Nanobody substitutions at the surface of a PqqD family protein

The surface covered by the nanobody consisted of a stretch of beta strand, its flanking loops and parts of the neighbouring helices. It belonged to a PqqD family protein from a Lentisphaerota bacterium, and the sequence used may represent a single domain. All structures and binding outcomes were computational estimates, and none was measured experimentally.

Target sequence: MDIHYQRQVGVAARDVAGSCLLIPAGASARSVFTLNPTANHLWELLAEPQSADMLAQSLAESYRIGIDRARRDVAIFLSEMQARGLIKATPENGVASGAQKG

Starting nanobody sequence: QVKLQESGGGLVQPGESLTLSCAVSVRIRDTPPDGWYRQAPGKQREMVASITSDGTTYYLDSVKGRFTVSRDNTKNTVKLQMNSLKPEDTAIYYCNAEKSGYFLSIDYWGQGTQVTVSS

Modelled complex:
């Protein structure tokens, strides 16, 4: 059973000096999230639904790190992003259109 | 979620004092605030005063000796005592809390409170 992740709806993104700033909709409390370069790479992939394994494979290849290290980093990334409502998770319990690509 | 609300701003004469207060909805110990920033018209926001979780303070050179930042963790408040105010202190003052993680850092900002020192 694969869980897929993607960007939460209504999160604005801006590039400032090579850093990605994320601003969620309805943020009257004025929260601003700054992604480091690794997180920005993963955020770019999340324009489309991605499993944790898909993210880890891309991270391992792009940064030339071991797959176990990449899995660990992706788990932390997903945990931080979910805690802040910046991504959503969609379980693959039934047929999900397009979820099997990539 | 952290929410910040400033109060205590207003219009004062040069040499007078104001106390700004920032109410924080989350315990400061777990999400220690950075302190206070200000933004004057046409200028970039600048750090004015900050206070670490262990109580160490930092100040902008132009306010050092006149401003004092303090925190009461039991009340989830951060205060800025502003003495000997000058016209150049005129700005919107914001309190800020920063939380860093491995992959993202989070800045929480209040709505701001106007401080105007007449010329």
């Amino acid at each position: 059973m694969d869980i897929h992740y993607q960007r939460q709806v209504g999160v604005a993104a801006r590039d400032v000096a090579g850093s990605c700033l994320l601003i969620p909709a309805g943020a009257s409390a004025r929260s601003v999230f700054t992604l480091n370069p690794t997180a920005n790479h993963l955020w770019e992939l999340l324009a489309e639904p991605q499993s944790a394994d898909m993210l880890a494979q891309s991270l391992a290849e792009s940064y030339r790190i071991g797959i176990d290290r990449a899995r660990r980093d992706v788990a932390i990334f997903l945990s931080e992003m979910q805690a802040r409502g910046l991504i959503k998770a969609t379980p693959e319990n039934g047929v999900a259109s397009g979820a099997q690509k990539g | 979620q952290v929410k910040l609300q400033e109060s205590g701003g207003g219009l004062v004469q040069p040499g007078e004092s104001l106390t700004l207060s920032c109410a924080v909805s989350v315990r400061i110990r777990d999400t220690p605030p950075d302190g206070w920033y200000r933004q004057a018209p046409g200028k970039q926001r600048e750090m004015v005063a900050s206070i670490t979780s262990d109580g160490t303070t930092y100040y902008l050179d132009s306010v050092k000796g006149r401003f004092t930042v303090s925190r009461d963790n039991t009340k989830n408040t951060v205060k800025l005592q502003m003495n000997s105010l000058k016209p150049e202190d005129t700005a919107i003052y914001y309190c800020n809390a920063e939380k860093s993680g491995y992959f993202l850092s989070i800045d929480y900002w209040g709505q701001g409170t106007q401080v105007t020192v007449s010329s």

Residues were numbered sequentially along each chain, not by an antibody scheme. In the starting model, the binder's CDR3 loop and the framework just after it ran along the target strand, with binder Phe103, Ser105, Asp107 and Trp109 forming backbone hydrogen bonds to target Asn36, Thr34, Val32 and Arg30, respectively. Binder Tyr102, Phe103, Leu104 and Ile106 also packed against the target. Each design was made from, and compared with, the best design so far.

The first design had serine in place of binder Phe103, and predicted binding was reduced. The phenyl ring had rested against target Thr38, Ala39, Asp73, Ile76, Phe77 and Glu80, a patch formed by helical residues. Serine is small and polar and could cover little of it. The variant could not be placed on the target with confidence.

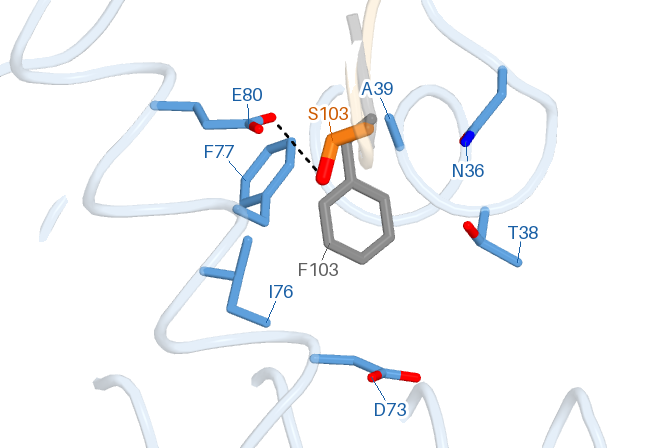
Serine in place of binder Phe103 near target Ile76, Phe77 and Glu80, with the old side chain in gray, the new one in orange and target residues in blue. Throughout, dashed lines are the polar contacts of just the one model drawn; the text counts only contacts that most of the models share.

Isoleucine in place of Phe103 reduced predicted binding and also gave no reliable complex. Isoleucine is hydrophobic but branches close to the backbone and lacks a flat ring, which suggested that the patch required a particular shape as well as nonpolar surface.

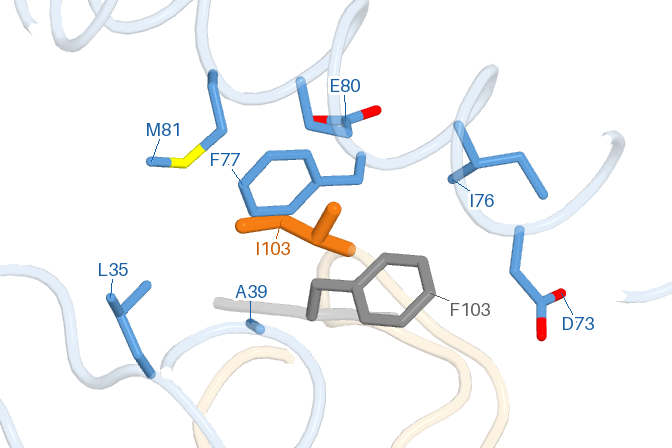
Isoleucine in place of binder Phe103, with target Leu35, Ile76, Phe77 and Met81.

With alanine in place of Phe103, predicted binding was reduced and the binder's position became uncertain. Alanine can form the same backbone hydrogen bonds, so the missing ring was the likely cause. The starting nanobody remained the best design so far.

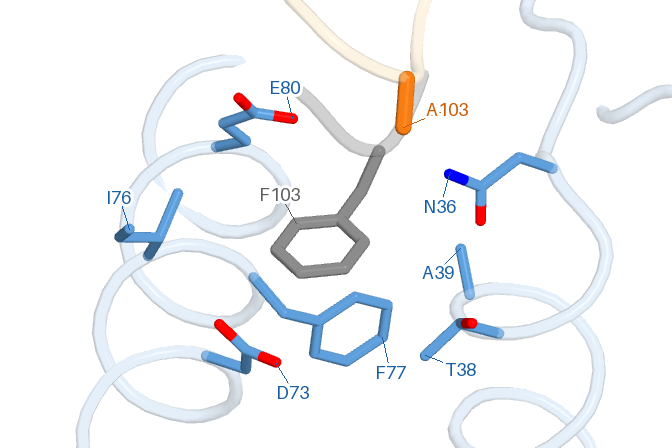
Alanine in place of binder Phe103, overlaid on the earlier pose beside target Asn36, Ile76 and Phe77.

Tyrosine in place of binder Ser105 reduced predicted binding. Serine had bonded to target Thr34 through its backbone, and the variant had no dependable binding mode. A bulky ring may have disturbed the strand pairing, although the contacts did not establish this.

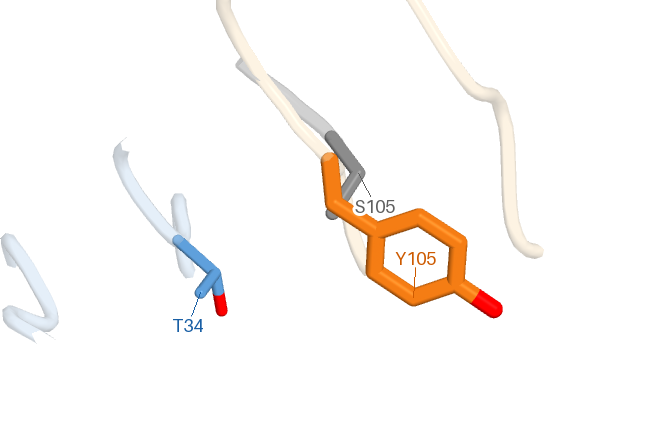
Tyrosine in place of binder Ser105, with target Thr34.

The next design combined arginine in place of Tyr102 with valine in place of Leu104, and predicted binding was improved. Arg102 kept the backbone hydrogen bonds to target Asn36 and Glu80 and the packing on Ile76, while adding a salt bridge to Asp73. Its long, positively charged side chain suited a site with nonpolar and acidic groups side by side. Val104 still touched target Phe33 and Leu35, and packed on Met81 and Arg84 instead of Glu80, to which its backbone remained bonded. An unfavourable approach of binder Lys99 to the similarly charged target Arg84 also disappeared. Neither substitution could be credited alone, and both were carried forward.

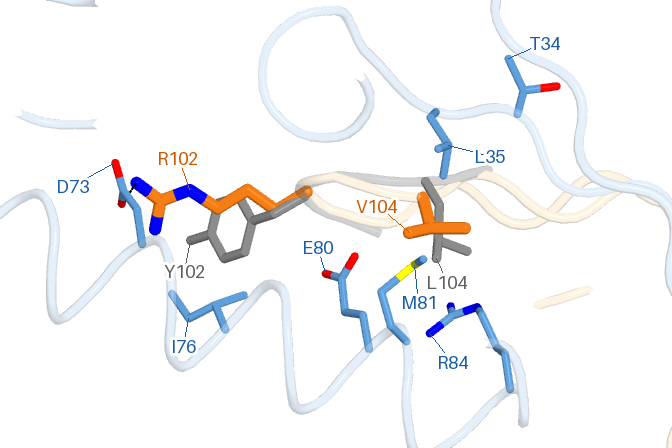
Arginine in place of binder Tyr102 and valine in place of Leu104, with target Leu35, Asp73, Ile76, Met81 and Arg84.

Alanine in place of Phe103, together with valine in place of Ile106, greatly reduced predicted binding. The changes removed the ring from the helical patch and shortened a side chain that had packed on target Phe33 and Arg84. No credible complex emerged. Since alanine alone had already unsettled the model, the effect of valine was unknown.

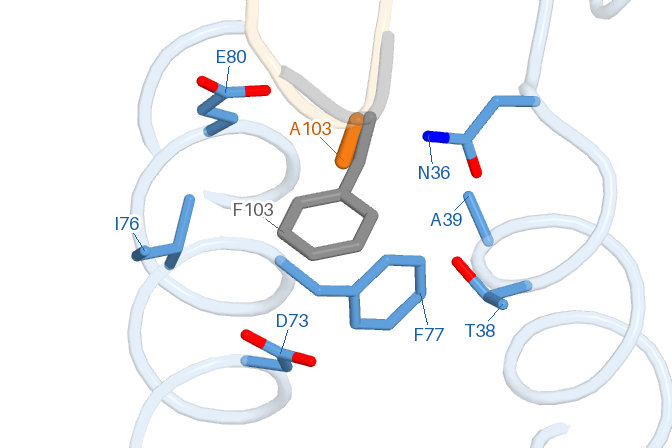
Alanine in place of binder Phe103, with target Thr38, Ile76 and Phe77.

Predicted binding for leucine in place of Arg102 with isoleucine in place of Ser105 was reduced. Leu102 preserved the backbone bonds and the packing on target Ile76 but, being uncharged, lost the salt bridge to Asp73. Ile105 still paired with target Thr34. Elsewhere, binder Tyr108 gained contact with target Ser31, and binder Val104 lost contact with target Met81. The missing salt bridge was a plausible explanation, although the substitutions were not separated.

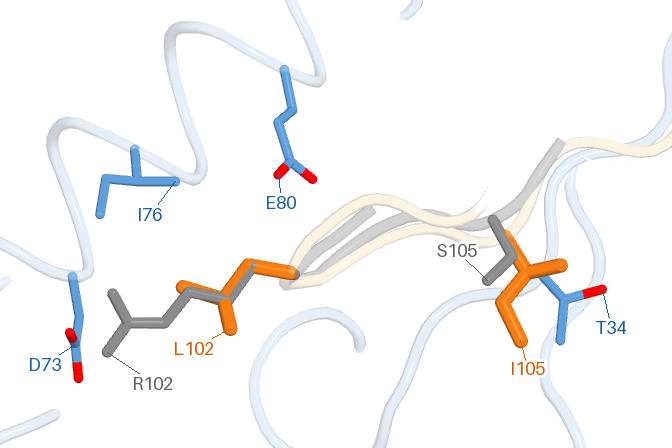
Leucine in place of binder Arg102 and isoleucine in place of Ser105, with target Thr34, Asp73 and Ile76.

When glutamine in place of Phe103 was paired with glutamate in place of Val104, predicted binding was sharply reduced and the docking was unreliable. Both hydrophobic side chains had become polar. Glutamate would also have brought a negative charge near target Phe33, Leu35 and the acidic Glu80, which probably suited the site poorly.

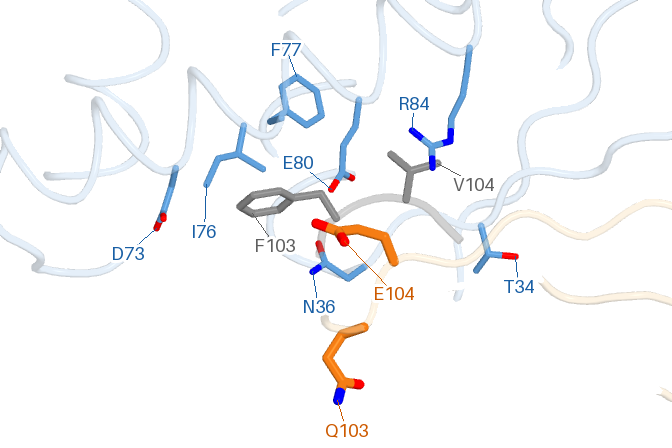
Glutamine in place of binder Phe103 and glutamate in place of Val104, overlaid on the earlier pose near target Phe77, Glu80 and Arg84.

Alanine in place of Phe103 was then tested alone in the design containing Arg102 and Val104. Predicted binding was greatly reduced, and no well-defined complex formed. The earlier gains apparently could not make up for the ring's packing.

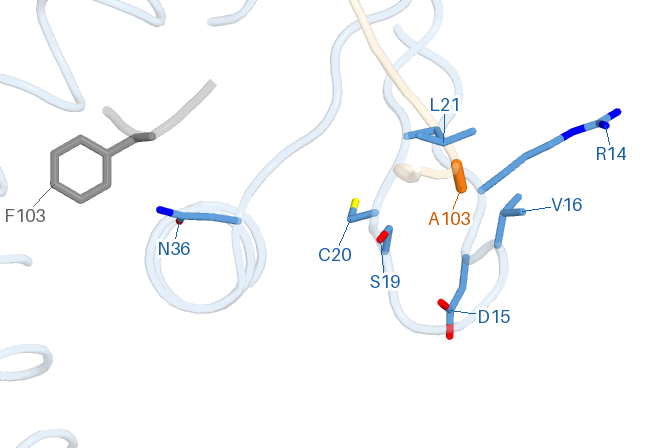
Alanine in place of binder Phe103, overlaid on the earlier pose, with target Val16, Leu21 and Asn36.

Histidine in place of Phe103 reduced predicted binding. In this case the binder stayed seated, and His103 kept the backbone bonds and the packing on target Thr38, Asp73, Ile76 and Phe77. It added hydrogen bonds to Asn36 and to the backbone of Asp73 but no longer packed on Ala39 or Glu80. A flat aromatic ring therefore seemed to preserve the fit, while the new polar bonds did not appear to repay the loss of a larger, more hydrophobic surface.

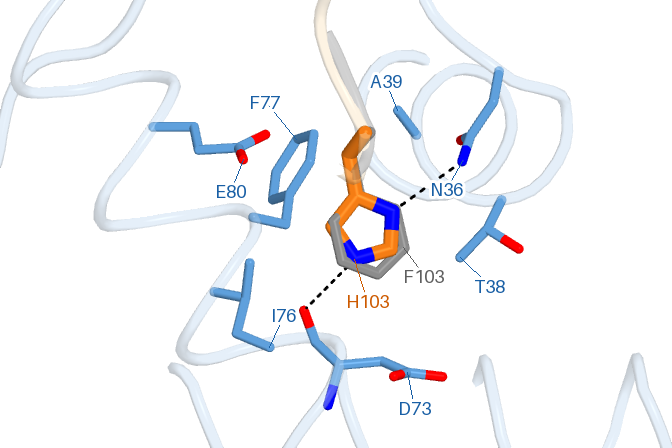
Histidine in place of binder Phe103, with target Asn36, Asp73, Ile76 and Phe77.

Leucine in place of Phe103 produced a large reduction in predicted binding and left the binder's placement unresolved. As with isoleucine, an aliphatic side chain did not stand in for the ring, perhaps because it fitted less closely against target Ile76 and Phe77.

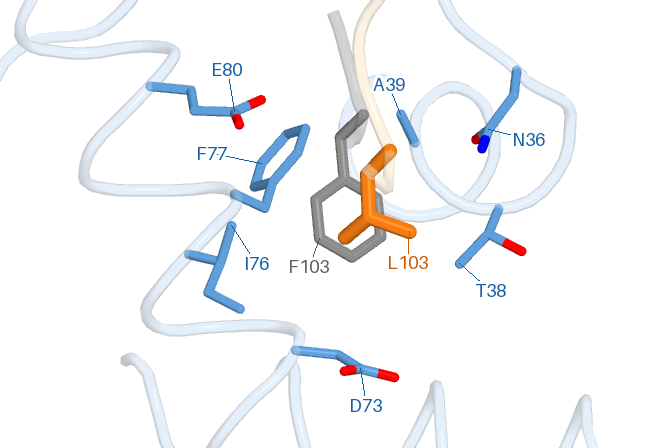
Leucine in place of binder Phe103, with target Ala39, Ile76 and Phe77.

A design with asparagine in place of Phe103 and histidine in place of Ser105 showed strongly reduced predicted binding. A small amide replaced the ring on the helical patch, and a larger side chain stood opposite target Thr34. The model gave no trustworthy contacts, and the change at position 103 could have been enough to explain the result.

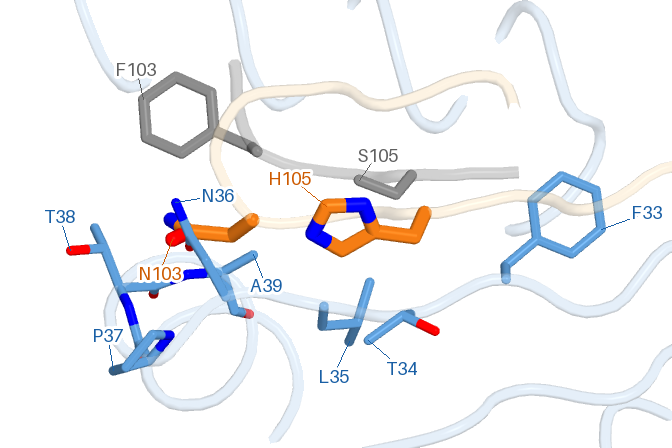
Asparagine in place of binder Phe103 and histidine in place of Ser105, overlaid on the earlier pose near target Thr34, Asn36 and Thr38.

Leucine in place of binder Gly101 improved predicted binding. Glycine had only grazed target Glu80, whereas leucine packed against it, presumably using the nonpolar part of the glutamate side chain. Binder Tyr108 also came into contact with target Ser31. The gain was attributable to this single substitution, and Leu101 joined Arg102 and Val104 in the best design so far.

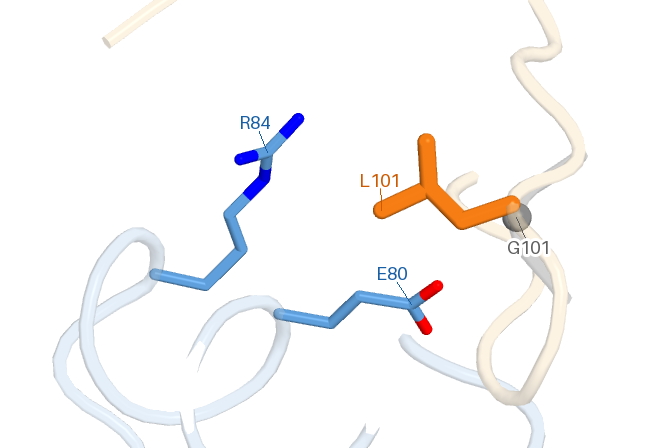
Leucine in place of binder Gly101, with target Glu80 and Arg84.

With arginine in place of Phe103 and glycine in place of Ser105, predicted binding was greatly reduced and no clear binding mode remained. Although target Asp73 and Glu80 bordered the patch, a flexible, charged side chain probably matched its hydrophobic centre poorly. Glycine may also have loosened the segment paired with target Thr34.

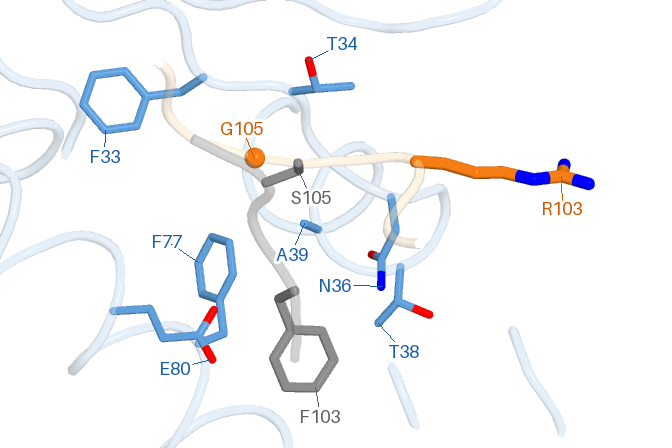
Arginine in place of binder Phe103 and glycine in place of Ser105, overlaid on the earlier pose near target Thr34, Phe77 and Glu80.

Alanine in place of Phe103, now beside Leu101, greatly reduced predicted binding. The complex was again poorly defined, suggesting that extra packing on target Glu80 could not replace the ring's contacts with Thr38, Ile76 and Phe77.

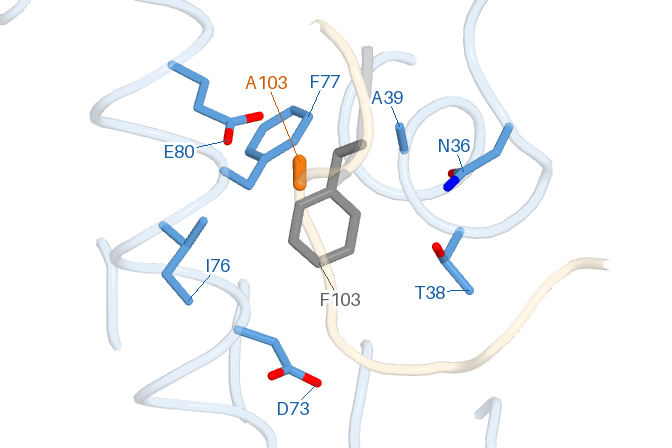
Alanine in place of binder Phe103, with target Thr38, Ile76, Phe77 and Glu80.

Lysine in place of Phe103 with valine in place of Ile106 led to much reduced predicted binding, without a convincing placement. Lysine offered charge where the ring had offered a broad nonpolar face. Any effect of the shorter side chain beside target Phe33 and Arg84 was again obscured.

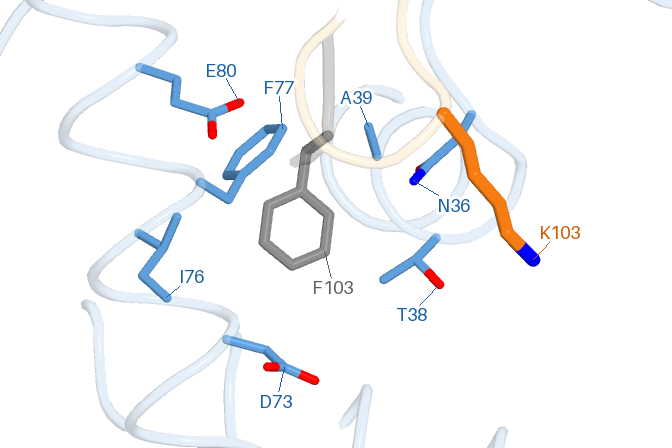
Lysine in place of binder Phe103, overlaid on the earlier pose near target Asp73, Phe77 and Glu80.

Asparagine in place of binder Pro32, in CDR1, was combined with threonine in place of Ser105, and predicted binding was improved. Neither proline nor asparagine made a persistent contact with the target. Thr105 kept the backbone bond to target Thr34, while binder Tyr108 lost its contact with target Ser31. These contacts did not explain the gain. Threonine's preference for strands may have helped, but so may a change in CDR1. Both substitutions were carried forward.

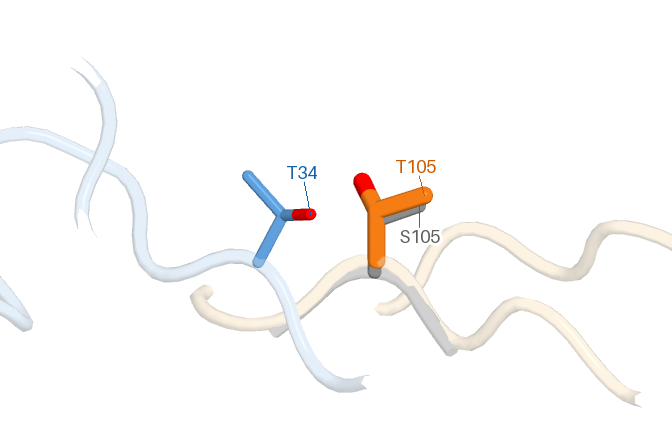
Threonine in place of binder Ser105, with target Thr34.

Glutamine in place of binder Lys99, along with alanine in place of Phe103, greatly reduced predicted binding and yielded no reliable complex. Lys99 had no stable target contact by this stage, so removal of the ring from the helical patch was the likelier cause.

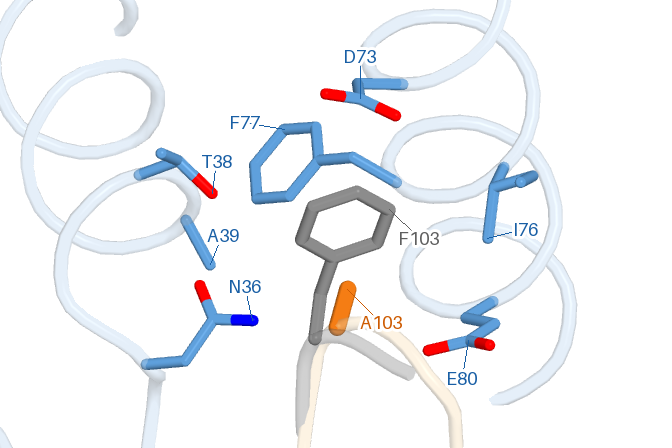
Alanine in place of binder Phe103, with target Asn36, Ile76 and Phe77.

The best design overall carried Asn32, Leu101, Arg102, Val104 and Thr105. Its interface was modelled with confidence, and its predicted binding was greatly improved over the starting nanobody.

Final nanobody sequence: QVKLQESGGGLVQPGESLTLSCAVSVRIRDTNPDGWYRQAPGKQREMVASITSDGTTYYLDSVKGRFTVSRDNTKNTVKLQMNSLKPEDTAIYYCNAEKSLRFVTIDYWGQGTQVTVSS

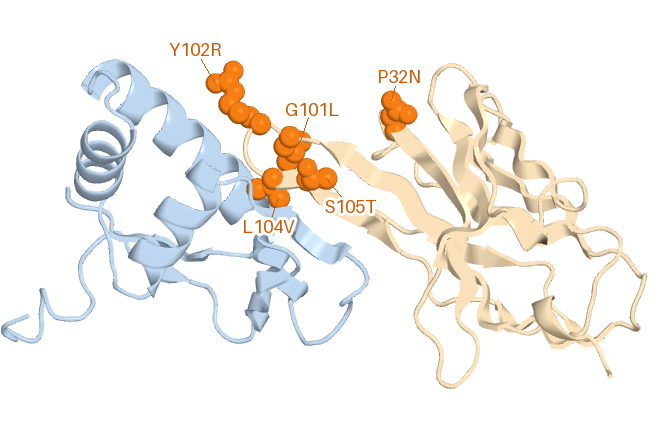
The final complex, with the target in pale blue, the binder in pale orange and side chains that differ from the start as orange spheres.

For this target, the predictions favoured a binder that paired its backbone with target Arg30, Val32, Thr34 and Asn36 and held phenylalanine at position 103 against target Thr38, Ile76 and Phe77. Small, aliphatic, amide and charged side chains there all lost the defined complex, and histidine kept it with reduced predicted binding. Leucine was favoured at binder position 101, against target Glu80. The best models also had arginine at 102, reaching target Asp73, and hydrophobic residues at 104 and 106 over target Phe33, although these were never varied alone. At binder position 105, serine or threonine was compatible with the strand pairing. The predictions argued against tyrosine there and, above all, against giving up the phenyl ring at 103.